# Nanobody substitutions against an anti-sigma factor antagonist

The target was an anti-sigma factor antagonist from Pseudomonadota.

Target sequence: MAMQINTSTAGDKAIIRLAGRFDFNDHRTFKMNYEPLLLLATVKTLEIDMEGIEYLDSSALGMMMLLRERSQAVGKTVVLSKPSSTVAQVLDIANFSKLFTITK

Starting nanobody, numbered sequentially along the chain: EVQLVESGGGLVQAGGSLRLSCAASGSIRLTGLSRWYRQAPGKQRELVASIFGGGVTMYVDSVKGRFTISRDNAENTLYLQMNSLKPEDTAVYYCWDVEDLYRATGYWGQGTQVTVSS

All structures and effects on binding were computed predictions, not measurements.

## 1. F52Y

The F52Y substitution was predicted to spare affinity for the target. In the binder's CDR2 loop, Phe52 lay against target Leu61, Gly62, Met65 and Phe96. Tyrosine kept the latter pair and hydrogen-bonded to the backbone of target Ala94, but the backbones of binder Leu33 and Gly53 lost their bonds to target Ser58. Gains and losses may have cancelled, and the starting design remained the incumbent.

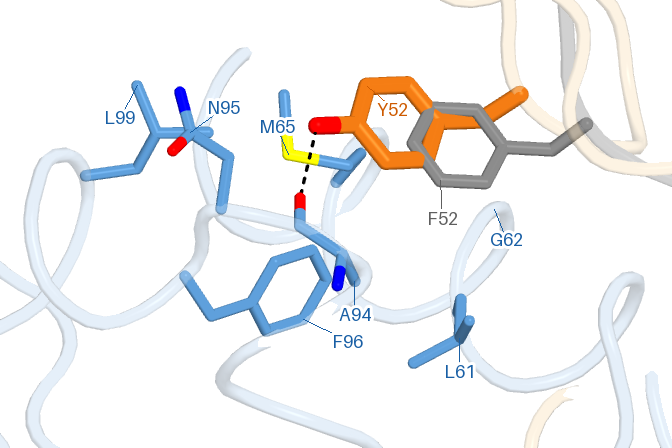
F52Y, with the old side chain gray, the new one orange, and target residues including Met65, Ala94 and Phe96 blue. Dashes in these pictures mark polar contacts in a single prediction; the text follows the consensus of the predictions, so the two can differ.

## 2. F52Q

Predicted binding of the F52Q design was severely impaired. It could not be placed reliably on the target, perhaps because a polar amide suited the hydrophobic patch beneath binder Phe52 poorly.

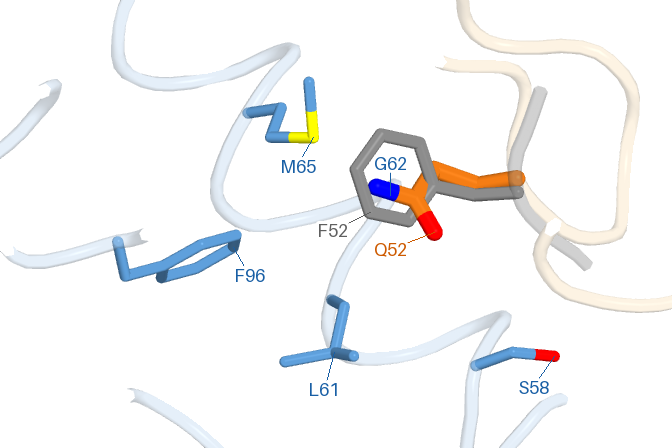
F52Q beside target Leu61, Met65 and Phe96.

## 3. R35L and G53V

The computed effect of R35L with G53V was a large reduction in binding. In CDR1, binder Arg35 had hydrogen-bonded to the backbone of target Ile93, which a leucine side chain cannot do. Binder Val53 rested against target Ser58 and Ser59 but lacked glycine's backbone bond to Ser58. Either loss could have been responsible.

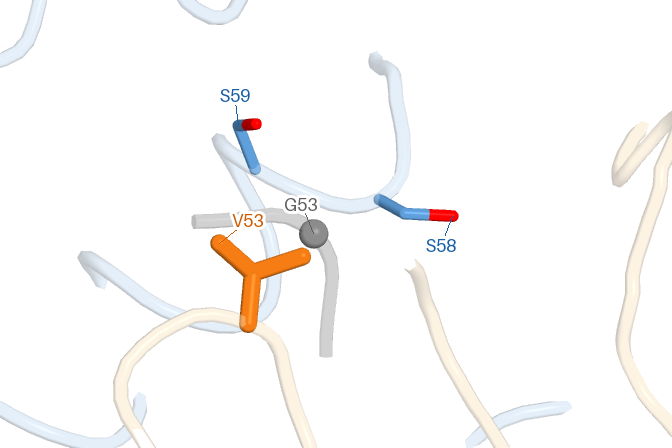
G53V beside target Ser58 and Ser59.

## 4. V98I

Modelled binding by the V98I design surpassed that of the incumbent. In CDR3, binder Val98 had made no consistent contact, whereas isoleucine reached target Ile93. Its extra carbon probably buried more hydrophobic surface. The substitution was carried forward.

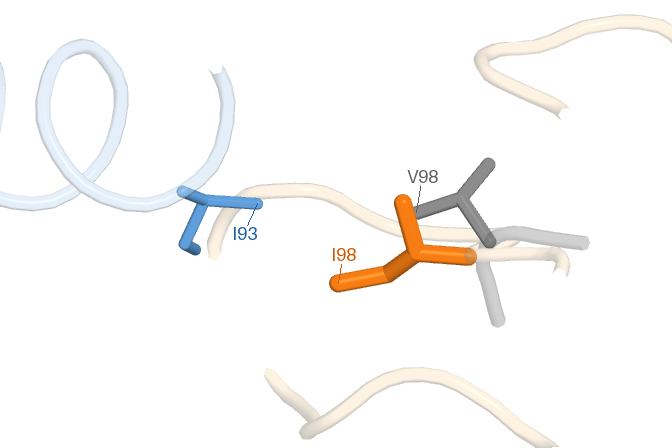
V98I beside target Ile93.

## 5. R35K

The R35K substitution boosted predicted affinity. The incumbent's Arg35 had hydrogen-bonded to the backbones of target Ile93 and Ala94; lysine bonded to Ile93 and Asn95. Binder Leu33 and framework Leu47 gained contacts with target Ala94 and Asn95, respectively, while binder Gly32 and Leu101 lost theirs with target Ser58. The smaller charged group may have fitted better, and this design became the incumbent.

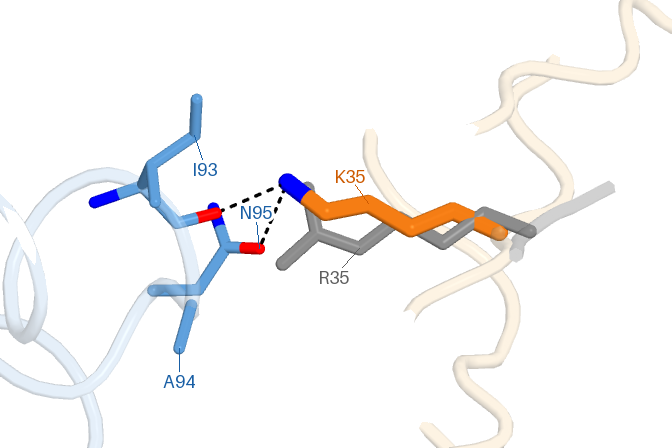
R35K beside target Ile93, Ala94 and Asn95.

## 6. F52T and G53N

With F52T and G53N, predicted binding was greatly impaired. Binder Thr52 only grazed the helix that phenylalanine had covered, and Asn53 lost the backbone bond to target Ser58, as did binder Leu33. Poorer hydrophobic coverage was a plausible cause, although neither substitution was tested alone.

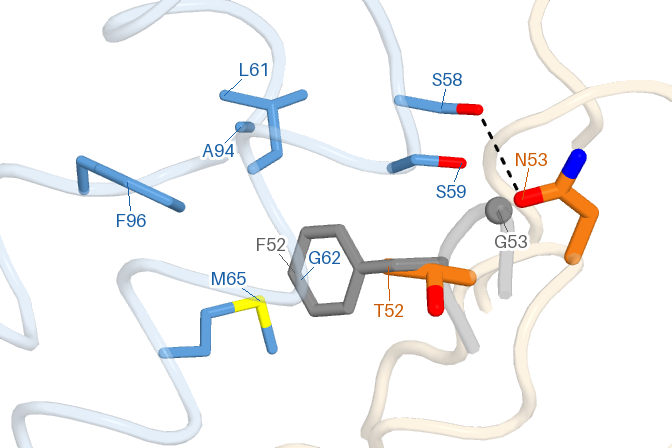
F52T and G53N near target Ser58, Gly62 and Met65.

## 7. F52N and Y102P

The effect of F52N with Y102P was a steep fall in expected binding, and no dependable binding mode emerged. In CDR3, binder Tyr102 had contacted target Tyr55, Thr86 and Val90 and hydrogen-bonded to the backbone of target Leu56. Removing both aromatic rings probably cost considerable packing, and proline might also have distorted the loop.

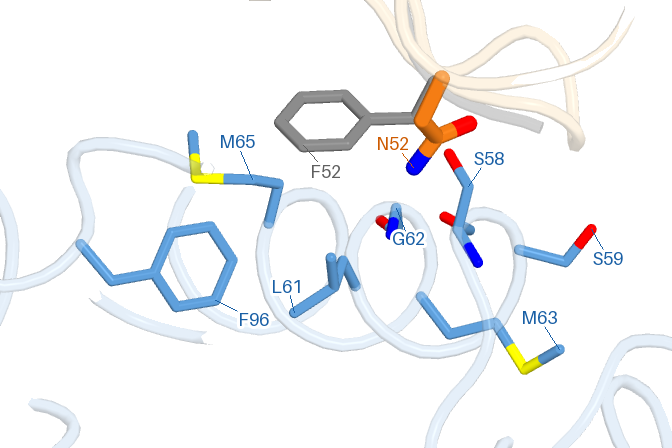
F52N, overlaid on the incumbent's pose, near target Leu61, Met65 and Phe96.

## 8. G32A

Computed binding by the G32A design resembled that of the incumbent. In CDR1, binder Gly32 had only brushed target Ser58, whereas alanine formed a backbone hydrogen bond to it. The bond brought no evident advantage, and glycine was retained.

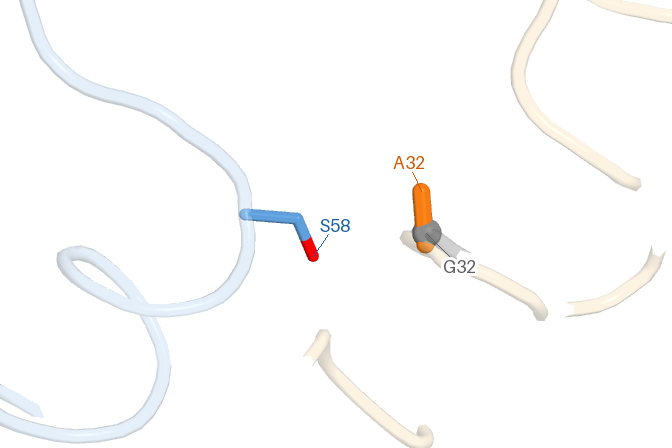
G32A beside target Ser58.

## 9. K35R and Y102A

Together, K35R and Y102A severely compromised predicted affinity. Binder Arg35 bonded to the backbone of target Ala94 in place of Asn95, reversing a favorable substitution. Binder Ala102 lost tyrosine's packing and its bond to target Leu56, presumably because a methyl group could not span the gap. Both changes may have contributed.

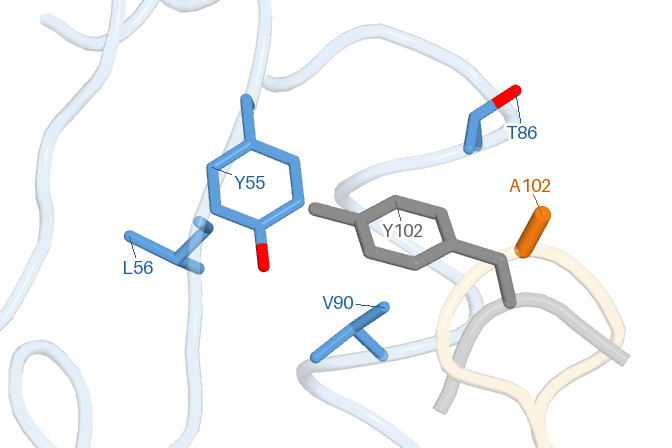
Y102A near target Tyr55, Leu56, Thr86 and Val90.

## 10. A104G

Predicted binding of the A104G design was essentially unchanged. In CDR3, binder Ala104 had skimmed target Gln89 and Ile93, and glycine still skimmed Ile93. The methyl group apparently contributed little, and the incumbent stood.

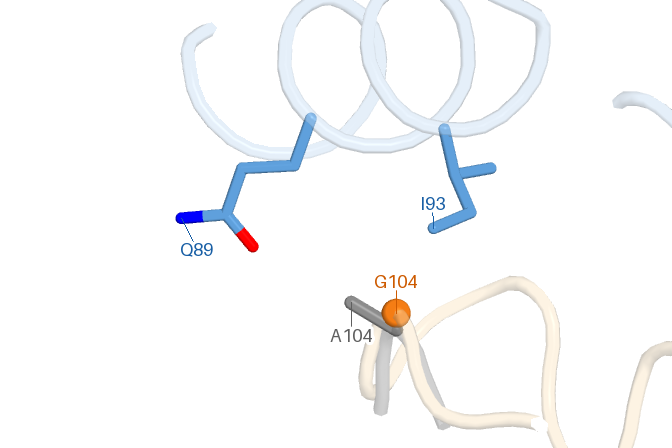
A104G beside target Gln89 and Ile93.

## 11. K35F

The modelled effect of K35F was a large reduction in binding. The position of the nanobody became uncertain, so new contacts could not be assigned. A phenyl ring could not replace lysine's hydrogen bonds to target Ile93 and Asn95, and may have crowded the site.

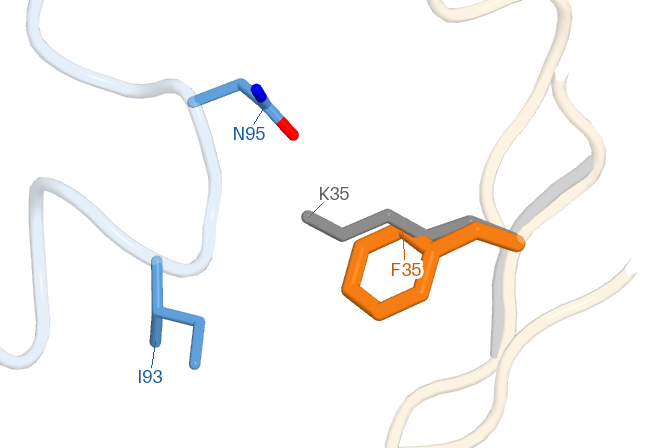
K35F, overlaid on the incumbent's pose, beside target Ile93 and Asn95.

## 12. F52M

Predicted binding by the F52M design trailed that of the incumbent. Like phenylalanine, methionine touched target Leu61, Gly62, Met65 and Phe96, and binder Val56 gained contact with target Met65. The contacts therefore did not explain the decline, although a flexible chain may have filled the patch less snugly than a rigid ring.

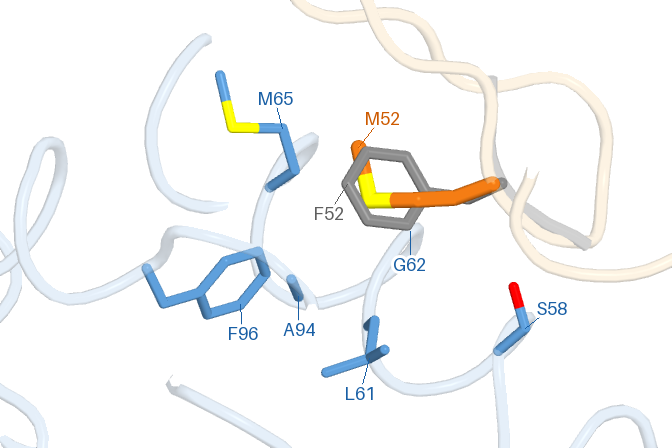
F52M near target Leu61, Gly62, Met65 and Phe96.

## 13. W96R and A104W

The CDR3 substitutions W96R and A104W compromised computed affinity. Binder Trp96 had leaned on target Ile93, whereas arginine found no steady partner. Binder Trp104 and Leu33 now met that isoleucine, but apparently did not compensate. The cost could have come from either the new charge or the relocated bulk.

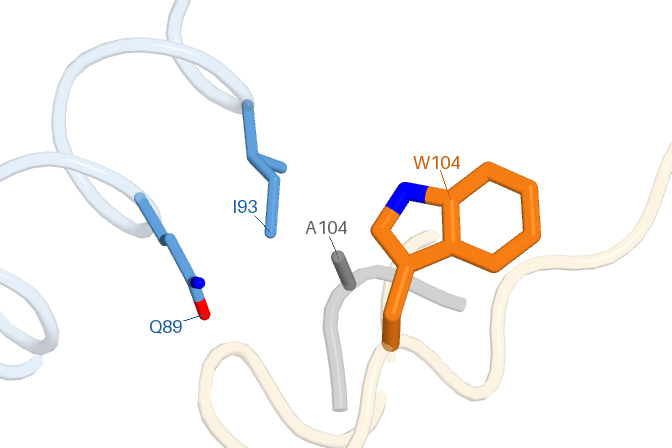
A104W beside target Gln89 and Ile93.

## 14. K35L

Expected binding of the K35L design was impaired. Leucine lost the hydrogen bonds to target Ile93 and Asn95, and binder Trp96 lost contact with target Ile93. New bonds from binder Gly32 to target Ser58 and from binder Tyr37 to target Asn95 seemed insufficient, suggesting that a hydrogen-bond donor at binder position 35 mattered.

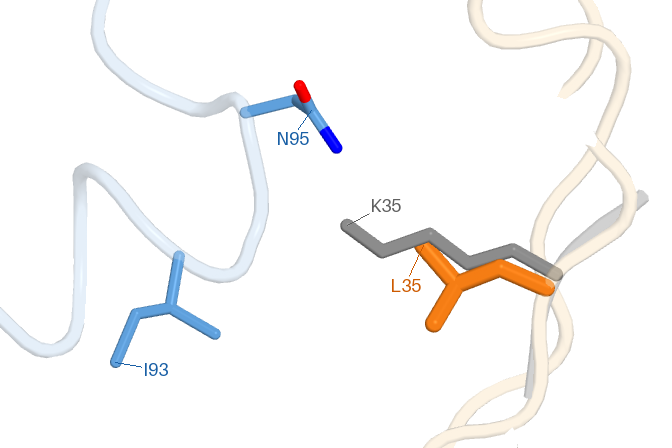
K35L beside target Ile93 and Asn95.

## 15. K35L and L101K

The effect of K35L with L101K was a sharp drop in predicted binding, with no reliable arrangement of the complex. In CDR3, binder Leu101 had nestled against target Asp57, Leu61 and Val90. Because K35L alone had cost less, placing a charge in this largely hydrophobic site probably added to the damage.

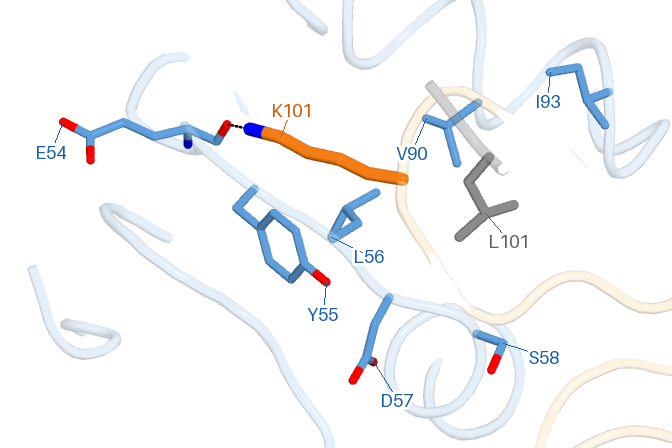
L101K near target Asp57, Val90 and Ile93.

## 16. M58Y and G106H

With M58Y and G106H, modelled binding surpassed that of the incumbent. In CDR2, binder Tyr58 contacted target Met65 and Leu99, as methionine had, while CDR3 position 106 made no consistent contact before or after. A broad ring might have covered the hydrophobic surface better, but the contacts did not establish which substitution helped. Both were carried forward.

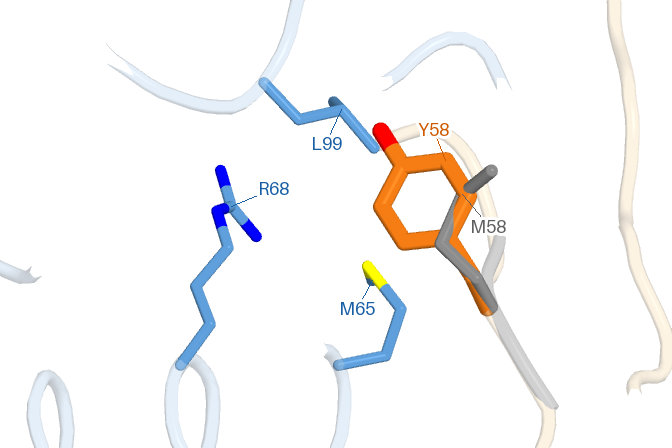
M58Y near target Met65, Arg68 and Leu99.

## 17. L33F and F52R

Combining L33F and F52R greatly compromised predicted affinity and left the binding mode unresolved. In CDR1, binder Leu33 had touched target Ala94 and bonded through its backbone to target Ser58. Extra bulk there, or a charge on the hydrophobic patch beneath binder Phe52, could have disrupted the fit.

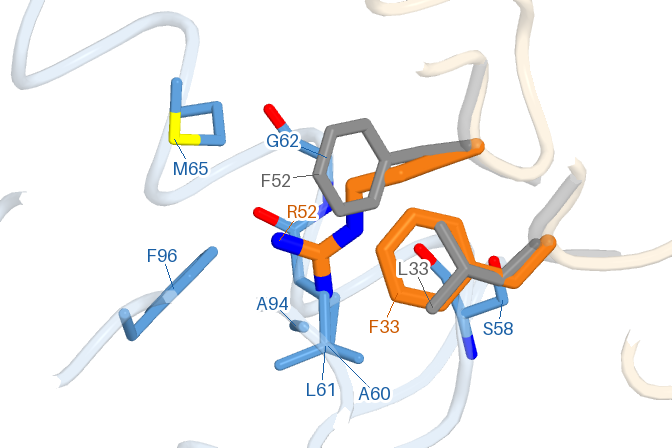
L33F and F52R, overlaid on the incumbent's pose, near target Ser58, Leu61, Ala94 and Phe96.

## 18. S50R and Y102F

With S50R and Y102F, computed binding was severely impaired. In CDR2, binder Ser50 had scarcely reached target Asn95; arginine bonded to the backbone of target Ala94, while binder Leu47 lost contact with target Asn95. Binder Phe102 kept tyrosine's packing but, lacking the hydroxyl, lost the bond to target Leu56. Either crowding or the missing bond could have been responsible.

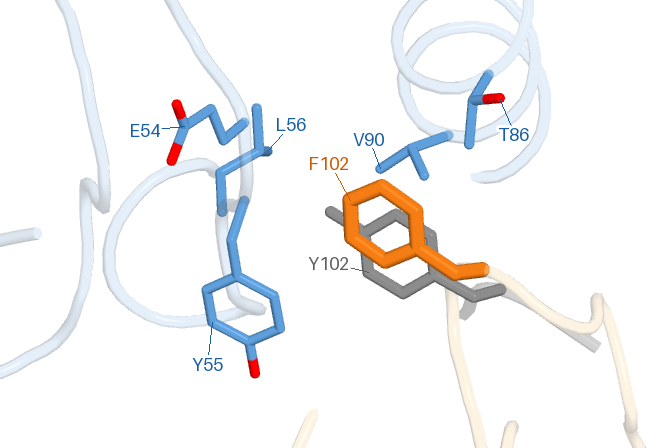
Y102F near target Tyr55, Leu56, Thr86 and Val90.

## The final design and the target's preferences

Design 16 was the best overall, carrying R35K, M58Y, V98I and G106H. Its interface was modelled with confidence, and its predicted binding was far better than that of the starting nanobody.

Final sequence: EVQLVESGGGLVQAGGSLRLSCAASGSIRLTGLSKWYRQAPGKQRELVASIFGGGVTYYVDSVKGRFTISRDNAENTLYLQMNSLKPEDTAVYYCWDIEDLYRATHYWGQGTQVTVSS

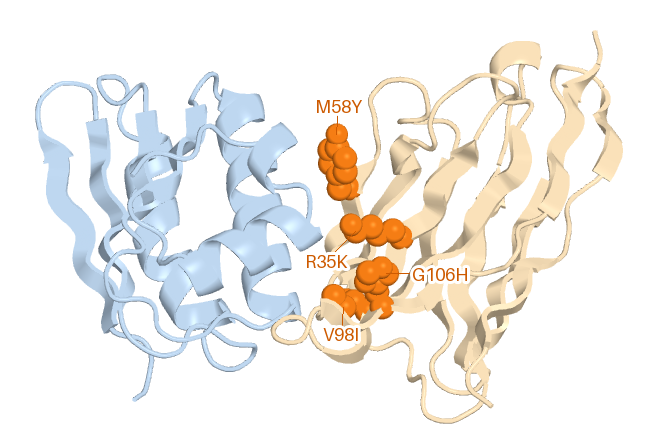
The final complex, with the target pale blue, the binder pale orange and side chains that differ from the start shown as orange spheres.

The predictions favored hydrophobic coverage of the target's helices. Phenylalanine at binder position 52 covered target Leu61, Gly62, Met65 and Phe96, and of the replacements tried, only tyrosine matched its outcome. Binder Trp96 and Ile98 met target Ile93, binder Leu101 met target Leu61 and Val90, and binder Tyr58 met target Met65 and Leu99. Among those four binder residues, only Ile98 had its benefit isolated.

They also favored well-placed hydrogen bonds: lysine, in preference to arginine, at binder position 35 for target Ile93 and Asn95, and probably tyrosine at binder position 102 for target Leu56. The backbones of binder Leu33 and Gly53 engaged target Ser58, while binder positions 32 and 104 tolerated small changes.

The predictions argued against nonpolar residues at binder position 35 and nonaromatic ones, especially polar ones, at 52. Less certainly, because the evidence came from paired substitutions, they disfavored a positive charge at 96 or 101 and the loss of the ring or hydroxyl at 102.